The target was the sulfurtransferase TusB from Desulfovibrionaceae.

Target sequence: MEQVLVKVYGSITPADDALLRAAQSVAEEAVSLSGDMLLVSHEGIYFMMEDFLAAIKPCLRAGCEGRIDYIDVDEWTLTRYWIRDGIITHSTAGLNHVMDHSGH

Starting nanobody, numbered sequentially along the chain: EVQLVESGGGLVQAGGSLRLFCAASGFTLSDYRMAWLRQAPGKRREWVALIYKSGTAYYADSVKDRFTISRDNAKNTVSLQMNSLKPEDTAIYFCARISYGGAALWGQGTQVTVSS

All structures and effects on binding described here were computed, and none was measured.

## Mutant 1

Y59S, Y100W and G102S together made the modelled interaction much weaker, and the starting design remained the incumbent. In CDR3, Y100 had rested on target T92, while G102 grazed target M49, E50 and Y70. Y59 in CDR2 had no lasting contact. Larger CDR3 residues may have crowded the site, but the mutant could not be placed reliably.

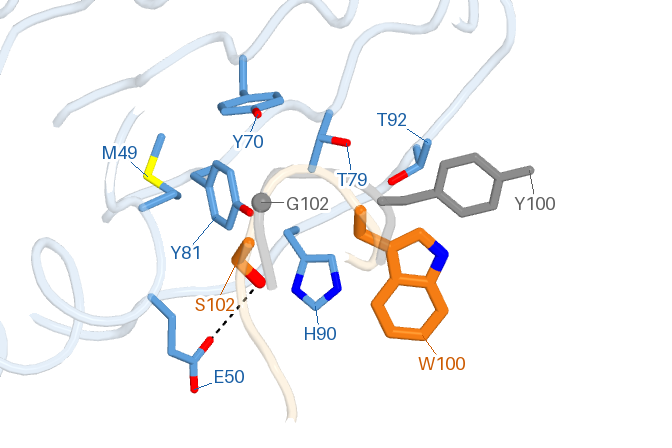
Y100W and G102S near target M49, E50, Y70 and T92, with old side chains in gray, new ones in orange and target residues in blue. Throughout, dashed lines are the polar contacts of just the one model drawn; the discussion ignores those that don't recur across predictions.

## Mutant 2

L29I with Y100I left predicted binding essentially unchanged, and neither was kept. CDR1 position 29 stayed off the interface. I100 lay against target T92 as the tyrosine had, suggesting that this contact needed no aromatic ring. Elsewhere, binder R33 gained a salt bridge to target E75, and G101 lost its backbone hydrogen bond to target T79.

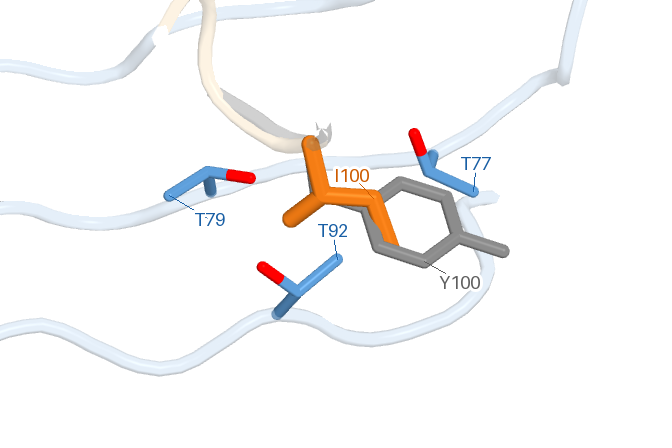
Y100I beside target T77, T79 and T92.

## Mutant 3

The combination of L50R, Y58R and Y100L was computed to be highly unfavorable. In CDR2, L50 had lain against target Y46, and Y58 against target L5 and I45. Charged arginines plausibly suited this hydrophobic patch poorly, although no trustworthy pose emerged, and the effect of L100 could not be separated.

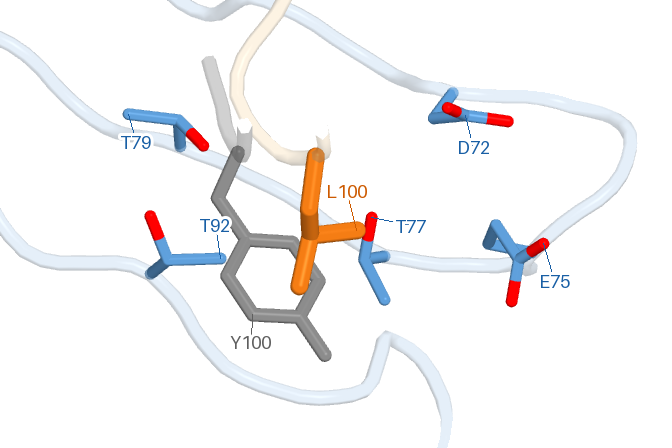
Y100L near target E75, T77, T79 and T92.

## Mutant 4

With Y58I and A104T, the nanobody was far less likely to bind, by the model. Y58 had covered target L5 and I45, and A104 in CDR3 had met helical target E50 through packing and a backbone hydrogen bond. Both replacements branch close to the backbone and may have fitted badly, but their contacts remained uncertain.

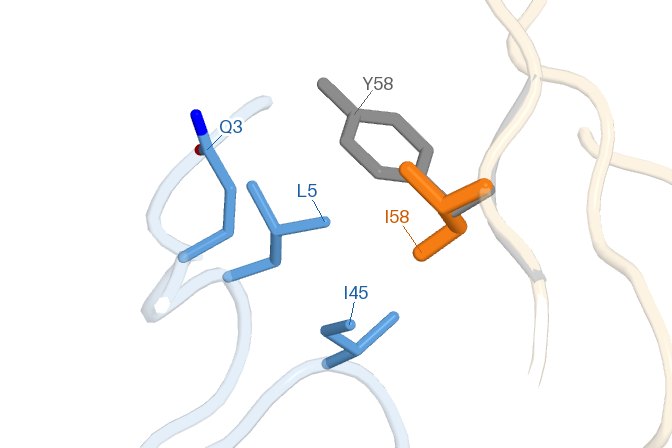
Y58I, overlaid on the earlier design's pose, near target Q3, L5 and I45.

## Mutant 5

Y52N plus G101L was predicted to diminish binding sharply. The CDR2 ring of Y52 had spanned target L5 and D74, whereas the smaller asparagine only brushed D74. The G101 backbone had hydrogen-bonded to target strand residues T79 and Y81, and leucine retained only the Y81 bond. Either loss could have outweighed the contacts gained elsewhere.

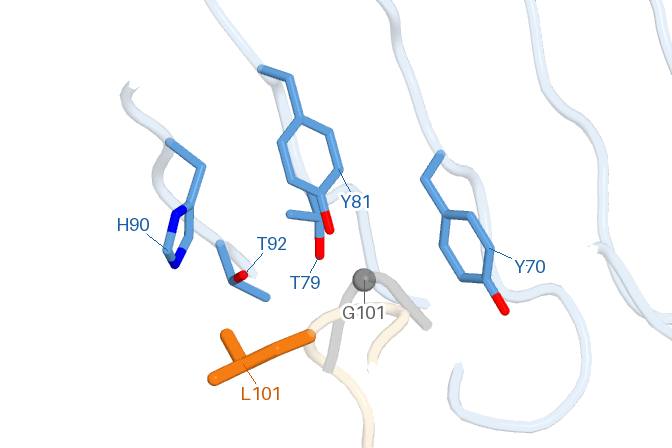
G101L among target Y70, T79, Y81 and T92.

## Mutant 6

Y52W, G101N and G102R were jointly expected to hurt severely. They enlarged the ring facing target L5 and D74 and replaced both glycines where CDR3 approached target Y70, T79 and Y81. Crowding or lost backbone freedom was a reasonable explanation, though the model settled on no dependable binding mode.

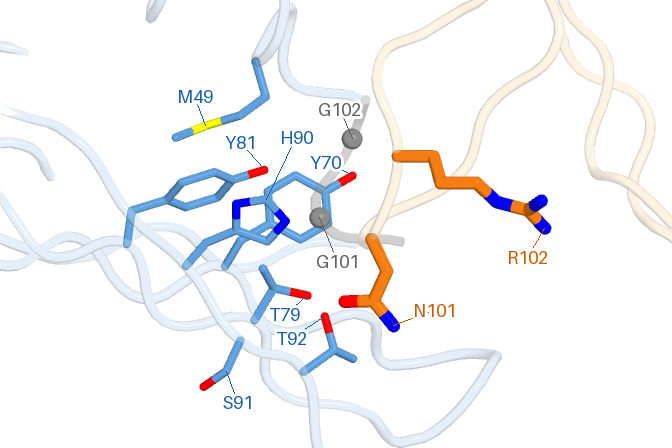
G101N and G102R, overlaid on the earlier design's pose, near target M49, Y70, T79 and Y81.

## Mutant 7

K53R, Y100I and A104L strengthened the modelled interaction, and this mutant became the incumbent. In CDR2, R53 preserved the salt bridge to target E75, while I100 still contacted target T92. L104 lost the backbone hydrogen bond to target E50 but packed against that residue, perhaps covering more of its aliphatic portion. Because Y100I had appeared in a neutral mutant, the other mutations were likelier sources of the gain.

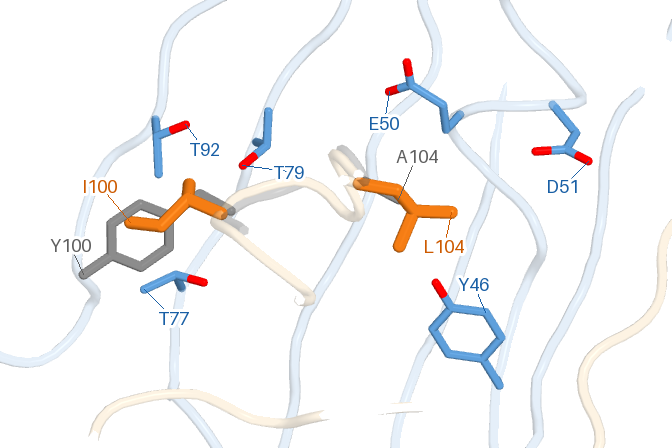
Y100I and A104L with target Y46, E50, T79 and T92.

## Mutant 8

R33Q, Y58F and I100L were predicted to reduce binding greatly relative to the new incumbent. F58 kept the contacts with target L5 and I45, and L100 reached target E75 and T77 as well as T92. In CDR1, however, the R33 salt bridge to target D72 gave way to a glutamine hydrogen bond with D74. Losing a positive charge at this acidic patch was the most plausible cause.

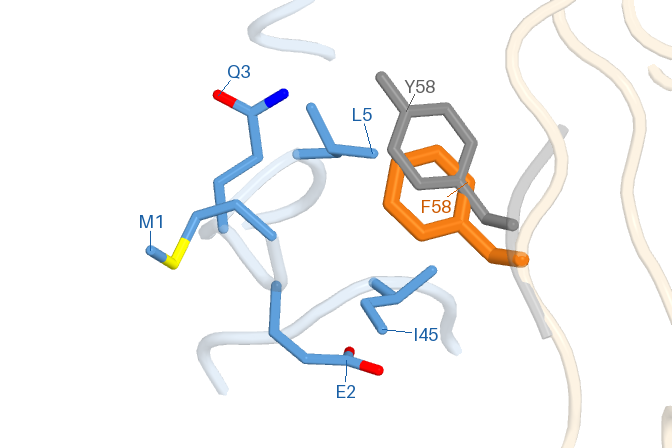
Y58F beside target Q3, L5 and I45.

## Mutant 9

Pairing R33N with L104F proved strongly unfavorable in the computation. Asparagine could not reproduce the salt bridge to target D72, and phenylalanine put a rigid ring where leucine had met target E50. With the binding geometry unresolved, neither mutation could be singled out.

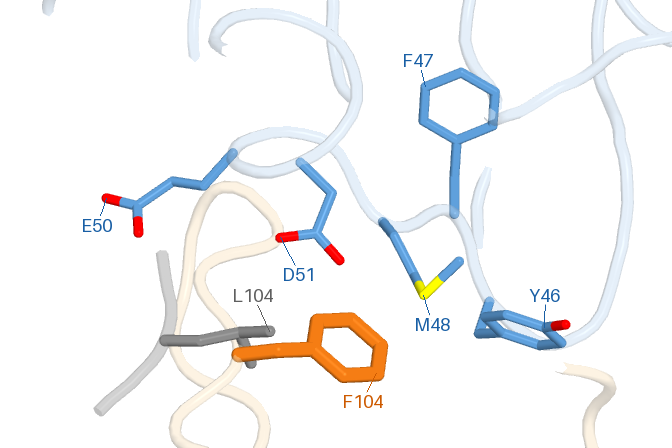
L104F near target Y46, M48, E50 and D51.

## Mutant 10

S99G and A103S, both in CDR3, were predicted to boost binding and were carried into a new incumbent. Position 99 made no persistent target contact before or after, and position 103 only skimmed target E50 in both. The contacts did not explain the gain, which may have reflected loop conformation.

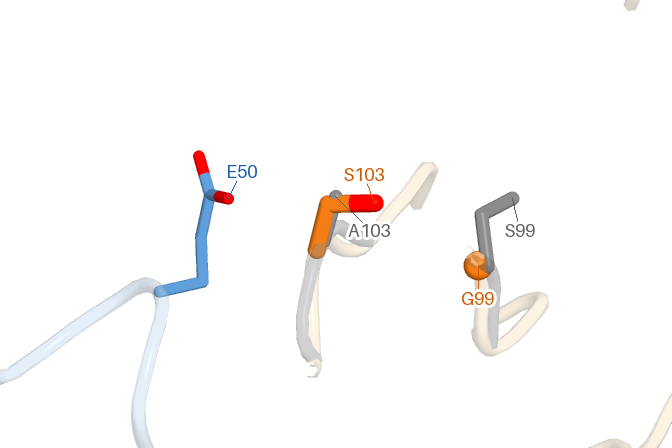
A103S and S99G with target E50.

## Mutant 11

R53Y with I100T was computed to be roughly neutral and was not retained. R53 had formed salt bridges with target D74 and E75, whereas tyrosine lay against E75 and hydrogen-bonded to it. T100 made only glancing contact with target T79, Y81 and T92. A new salt bridge from binder R33 to target E75 may have compensated.

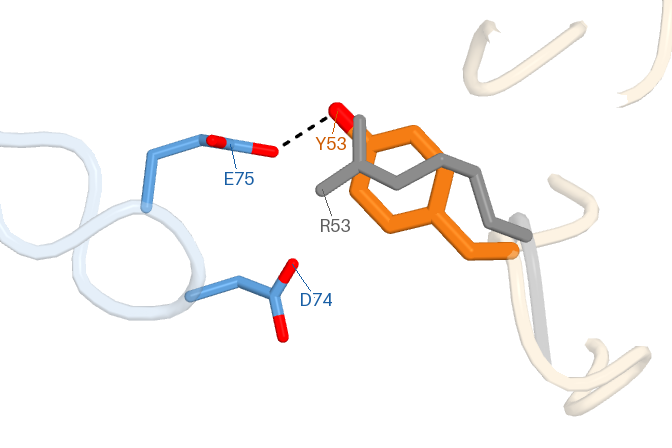
R53Y beside target D74 and E75.

## Mutant 12

R33Y, G101R and S103G made binding much less likely, by the model, and no credible pose was found. The mutant lacked the charge that had paired with target D72 and carried a long side chain where G101 had bonded to target Y81. Both seemed likelier causes than removing the light S103 contact with target E50.

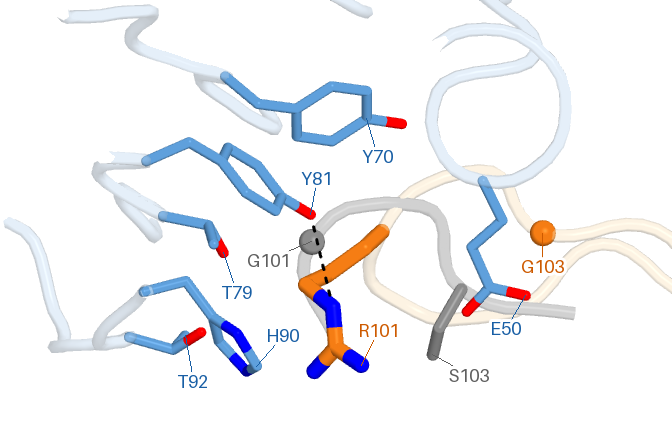
G101R and S103G near target E50, Y70, T79 and Y81.

## Mutant 13

Under Y52D and R53N, the modelled interaction grew weaker. D52 put a carboxylate near target D74, where the tyrosine ring had rested. N53 gave up the salt bridges to target D74 and E75 and scarcely reached E75. Both changes made CDR2 more negative opposite an acidic loop, which probably accounted for the decline.

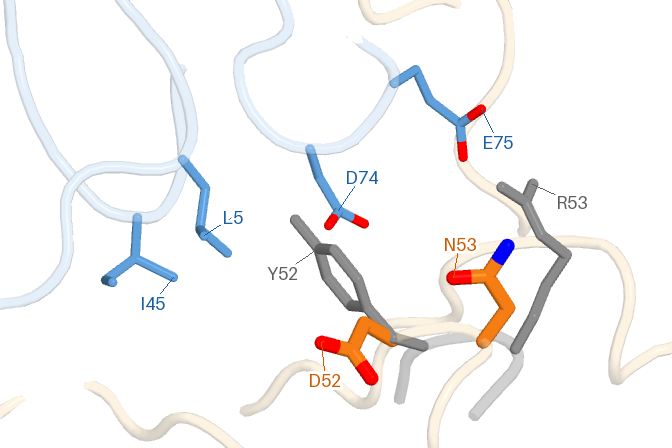
Y52D and R53N near target L5, I45, D74 and E75.

## Mutant 14

I100F, G101F and G102A were expected to hurt substantially. I100 had contacted target T92, G101 had bonded to target Y81, and G102 had sat lightly against target Y46, M49, E50 and Y70. No reliable complex was obtained. Since tyrosine had been accommodated at position 100, replacing the glycines was the more probable problem.

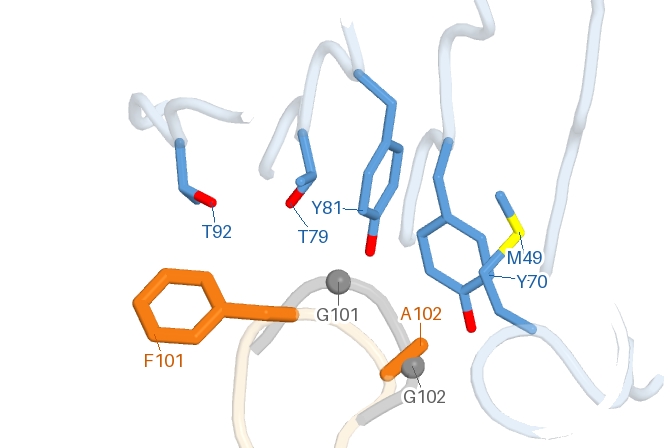
G101F and G102A near target M49, Y70, T79 and Y81.

## Mutant 15

Together, R33D, L50I and Y59R were predicted to diminish binding heavily. I50 maintained the contact with target Y46, and R59 lost only a marginal contact with target I45. D33, by contrast, forfeited the salt bridge to target D72 and lay near the like charges of D74 and E75, making the charge reversal the leading suspect.

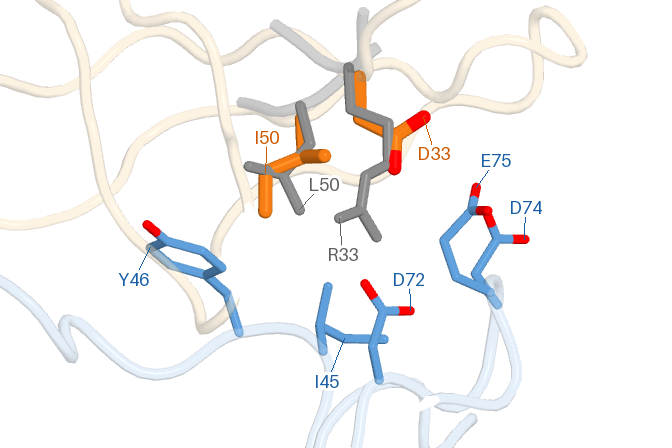
R33D and L50I with target Y46, D72, D74 and E75.

## Mutant 16

Reverting both positions with R53K and I100Y had no appreciable effect on predicted binding, so the incumbent stood. K53 bridged to target E75 but not D74, and Y100 rested on target T92. The backbones of G101 and G102 gained hydrogen bonds to target T79 and Y46, respectively. The result indirectly pointed to A104L as the useful mutation in mutant 7.

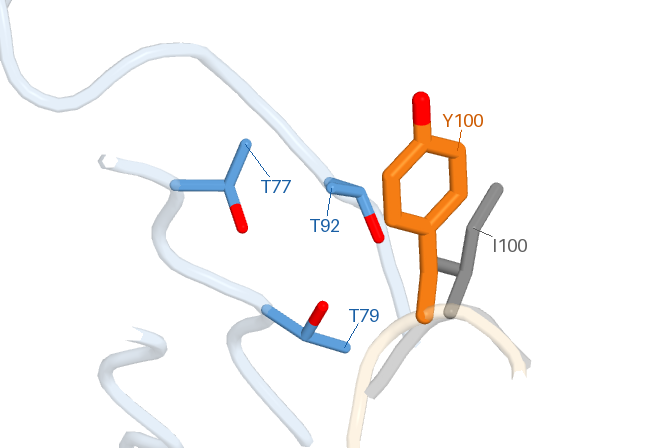
I100Y beside target T77, T79 and T92.

## Mutant 17

T28I and M34P in CDR1, combined with A57I in CDR2, were computed to be favorable, and this mutant replaced the incumbent. None of these positions contacted the target consistently, before or after. However, binder R33 gained packing and a salt bridge with target E75, and binder L50 reached target I45. The mutations may have repositioned nearby contact residues, but their separate contributions were unknown.

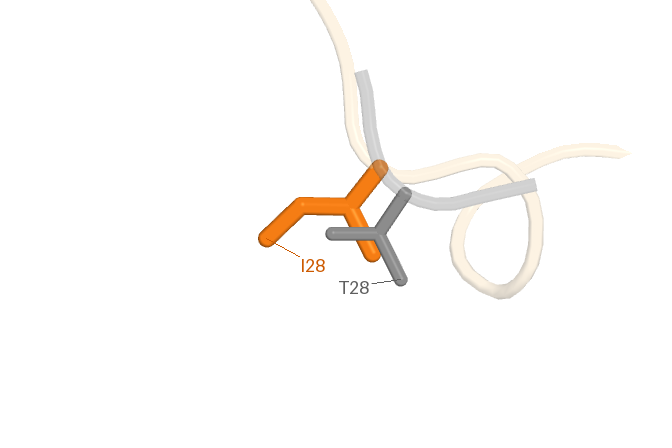
T28I, with no target residue close enough to be drawn.

## Mutant 18

Y52D, I100S and L104D weakened the modelled interaction drastically. Y52 had packed against target L5 and D74 and hydrogen-bonded to the target I45 backbone, whereas D52 merely brought a like charge toward D74. S100 only grazed target T79 and T92, and D104 lost contact with target E50. Reduced packing and added negative charge on an acidic surface probably both contributed.

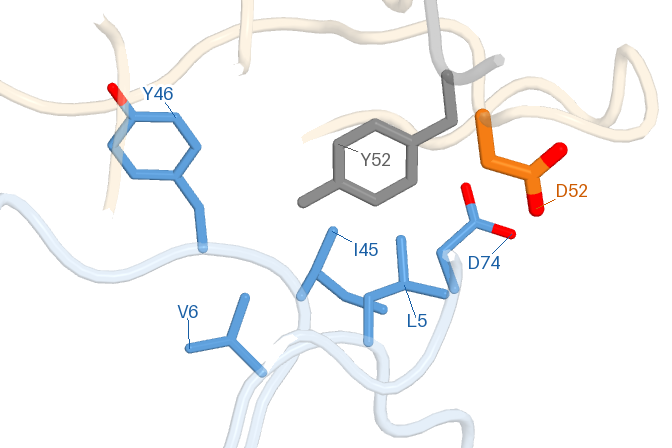
Y52D near target L5, I45, Y46 and D74.

## Mutant 19

Y52L, I98V and G101L left the nanobody far less likely to bind, by the model. L52 lacked the hydroxyl suited to bonding with the target I45 backbone, V98 shortened a CDR3 side chain that had met target Y46, and L101 added bulk beside target T79 and Y81. The pose was too uncertain to show which mattered.

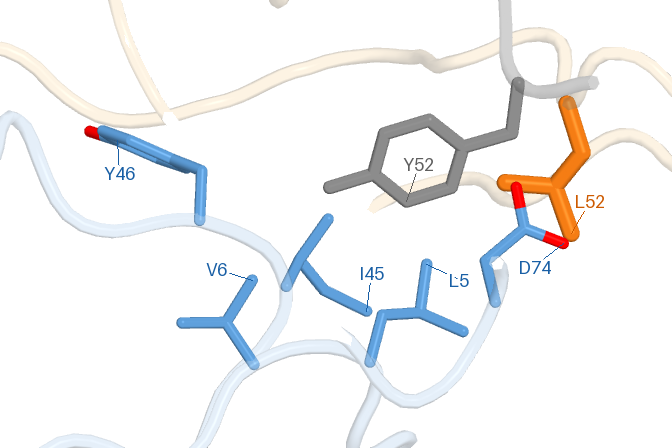
Y52L near target L5, I45, Y46 and D74.

## Overall design and target preferences

Mutant 17 was the best design overall, with a confidently modelled interface and much stronger predicted binding than the start. It carried T28I, M34P, K53R, A57I, S99G, Y100I, A103S and A104L.

Final sequence: EVQLVESGGGLVQAGGSLRLFCAASGFILSDYRPAWLRQAPGKRREWVALIYRSGTIYYADSVKDRFTISRDNAKNTVSLQMNSLKPEDTAIYFCARIGIGGSLLWGQGTQVTVSS

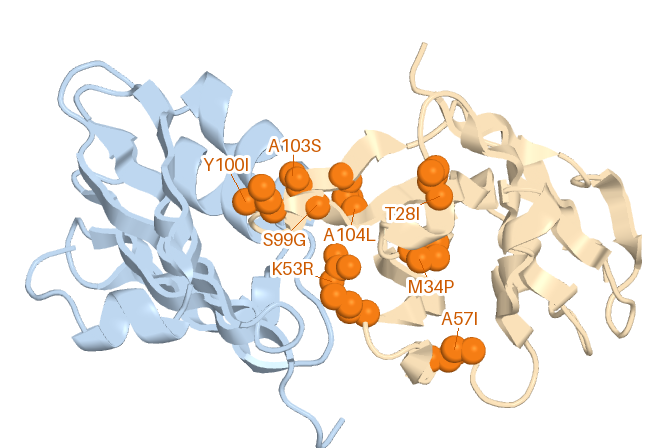
The whole final complex, with the target in pale blue, the binder in pale orange and side chains differing from the start as orange spheres.

The predictions favored positive charge opposite target D72, D74 and E75, chiefly from binder R33, which was never replaced without a large loss. Position 53 accepted arginine, lysine or tyrosine. The hydrophobic patch of target L5, I45 and Y46 was covered by binder W47, L50, Y52, Y58 and I98, with the tyrosines also supplying hydrogen bonds. Framework residues, never mutated, extended the interface: L37 and R45 met target M48, while R44 and R45 paired with target E29 and D51, respectively.

In CDR3, the model favored glycines at 101 and 102, whose backbones bonded to target T79, Y81 and Y46, and leucine at 104, which joined W106 against target E50. Position 100 tolerated isoleucine, tyrosine or threonine near target T92. Some gains came from positions with little or no target contact.

The predictions argued against acidic residues at binder positions 33, 52 and 104, arginines on the hydrophobic patch, replacement of Y52, and any side chain at 101 or 102. Because every mutant combined mutations, these preferences remained inferences.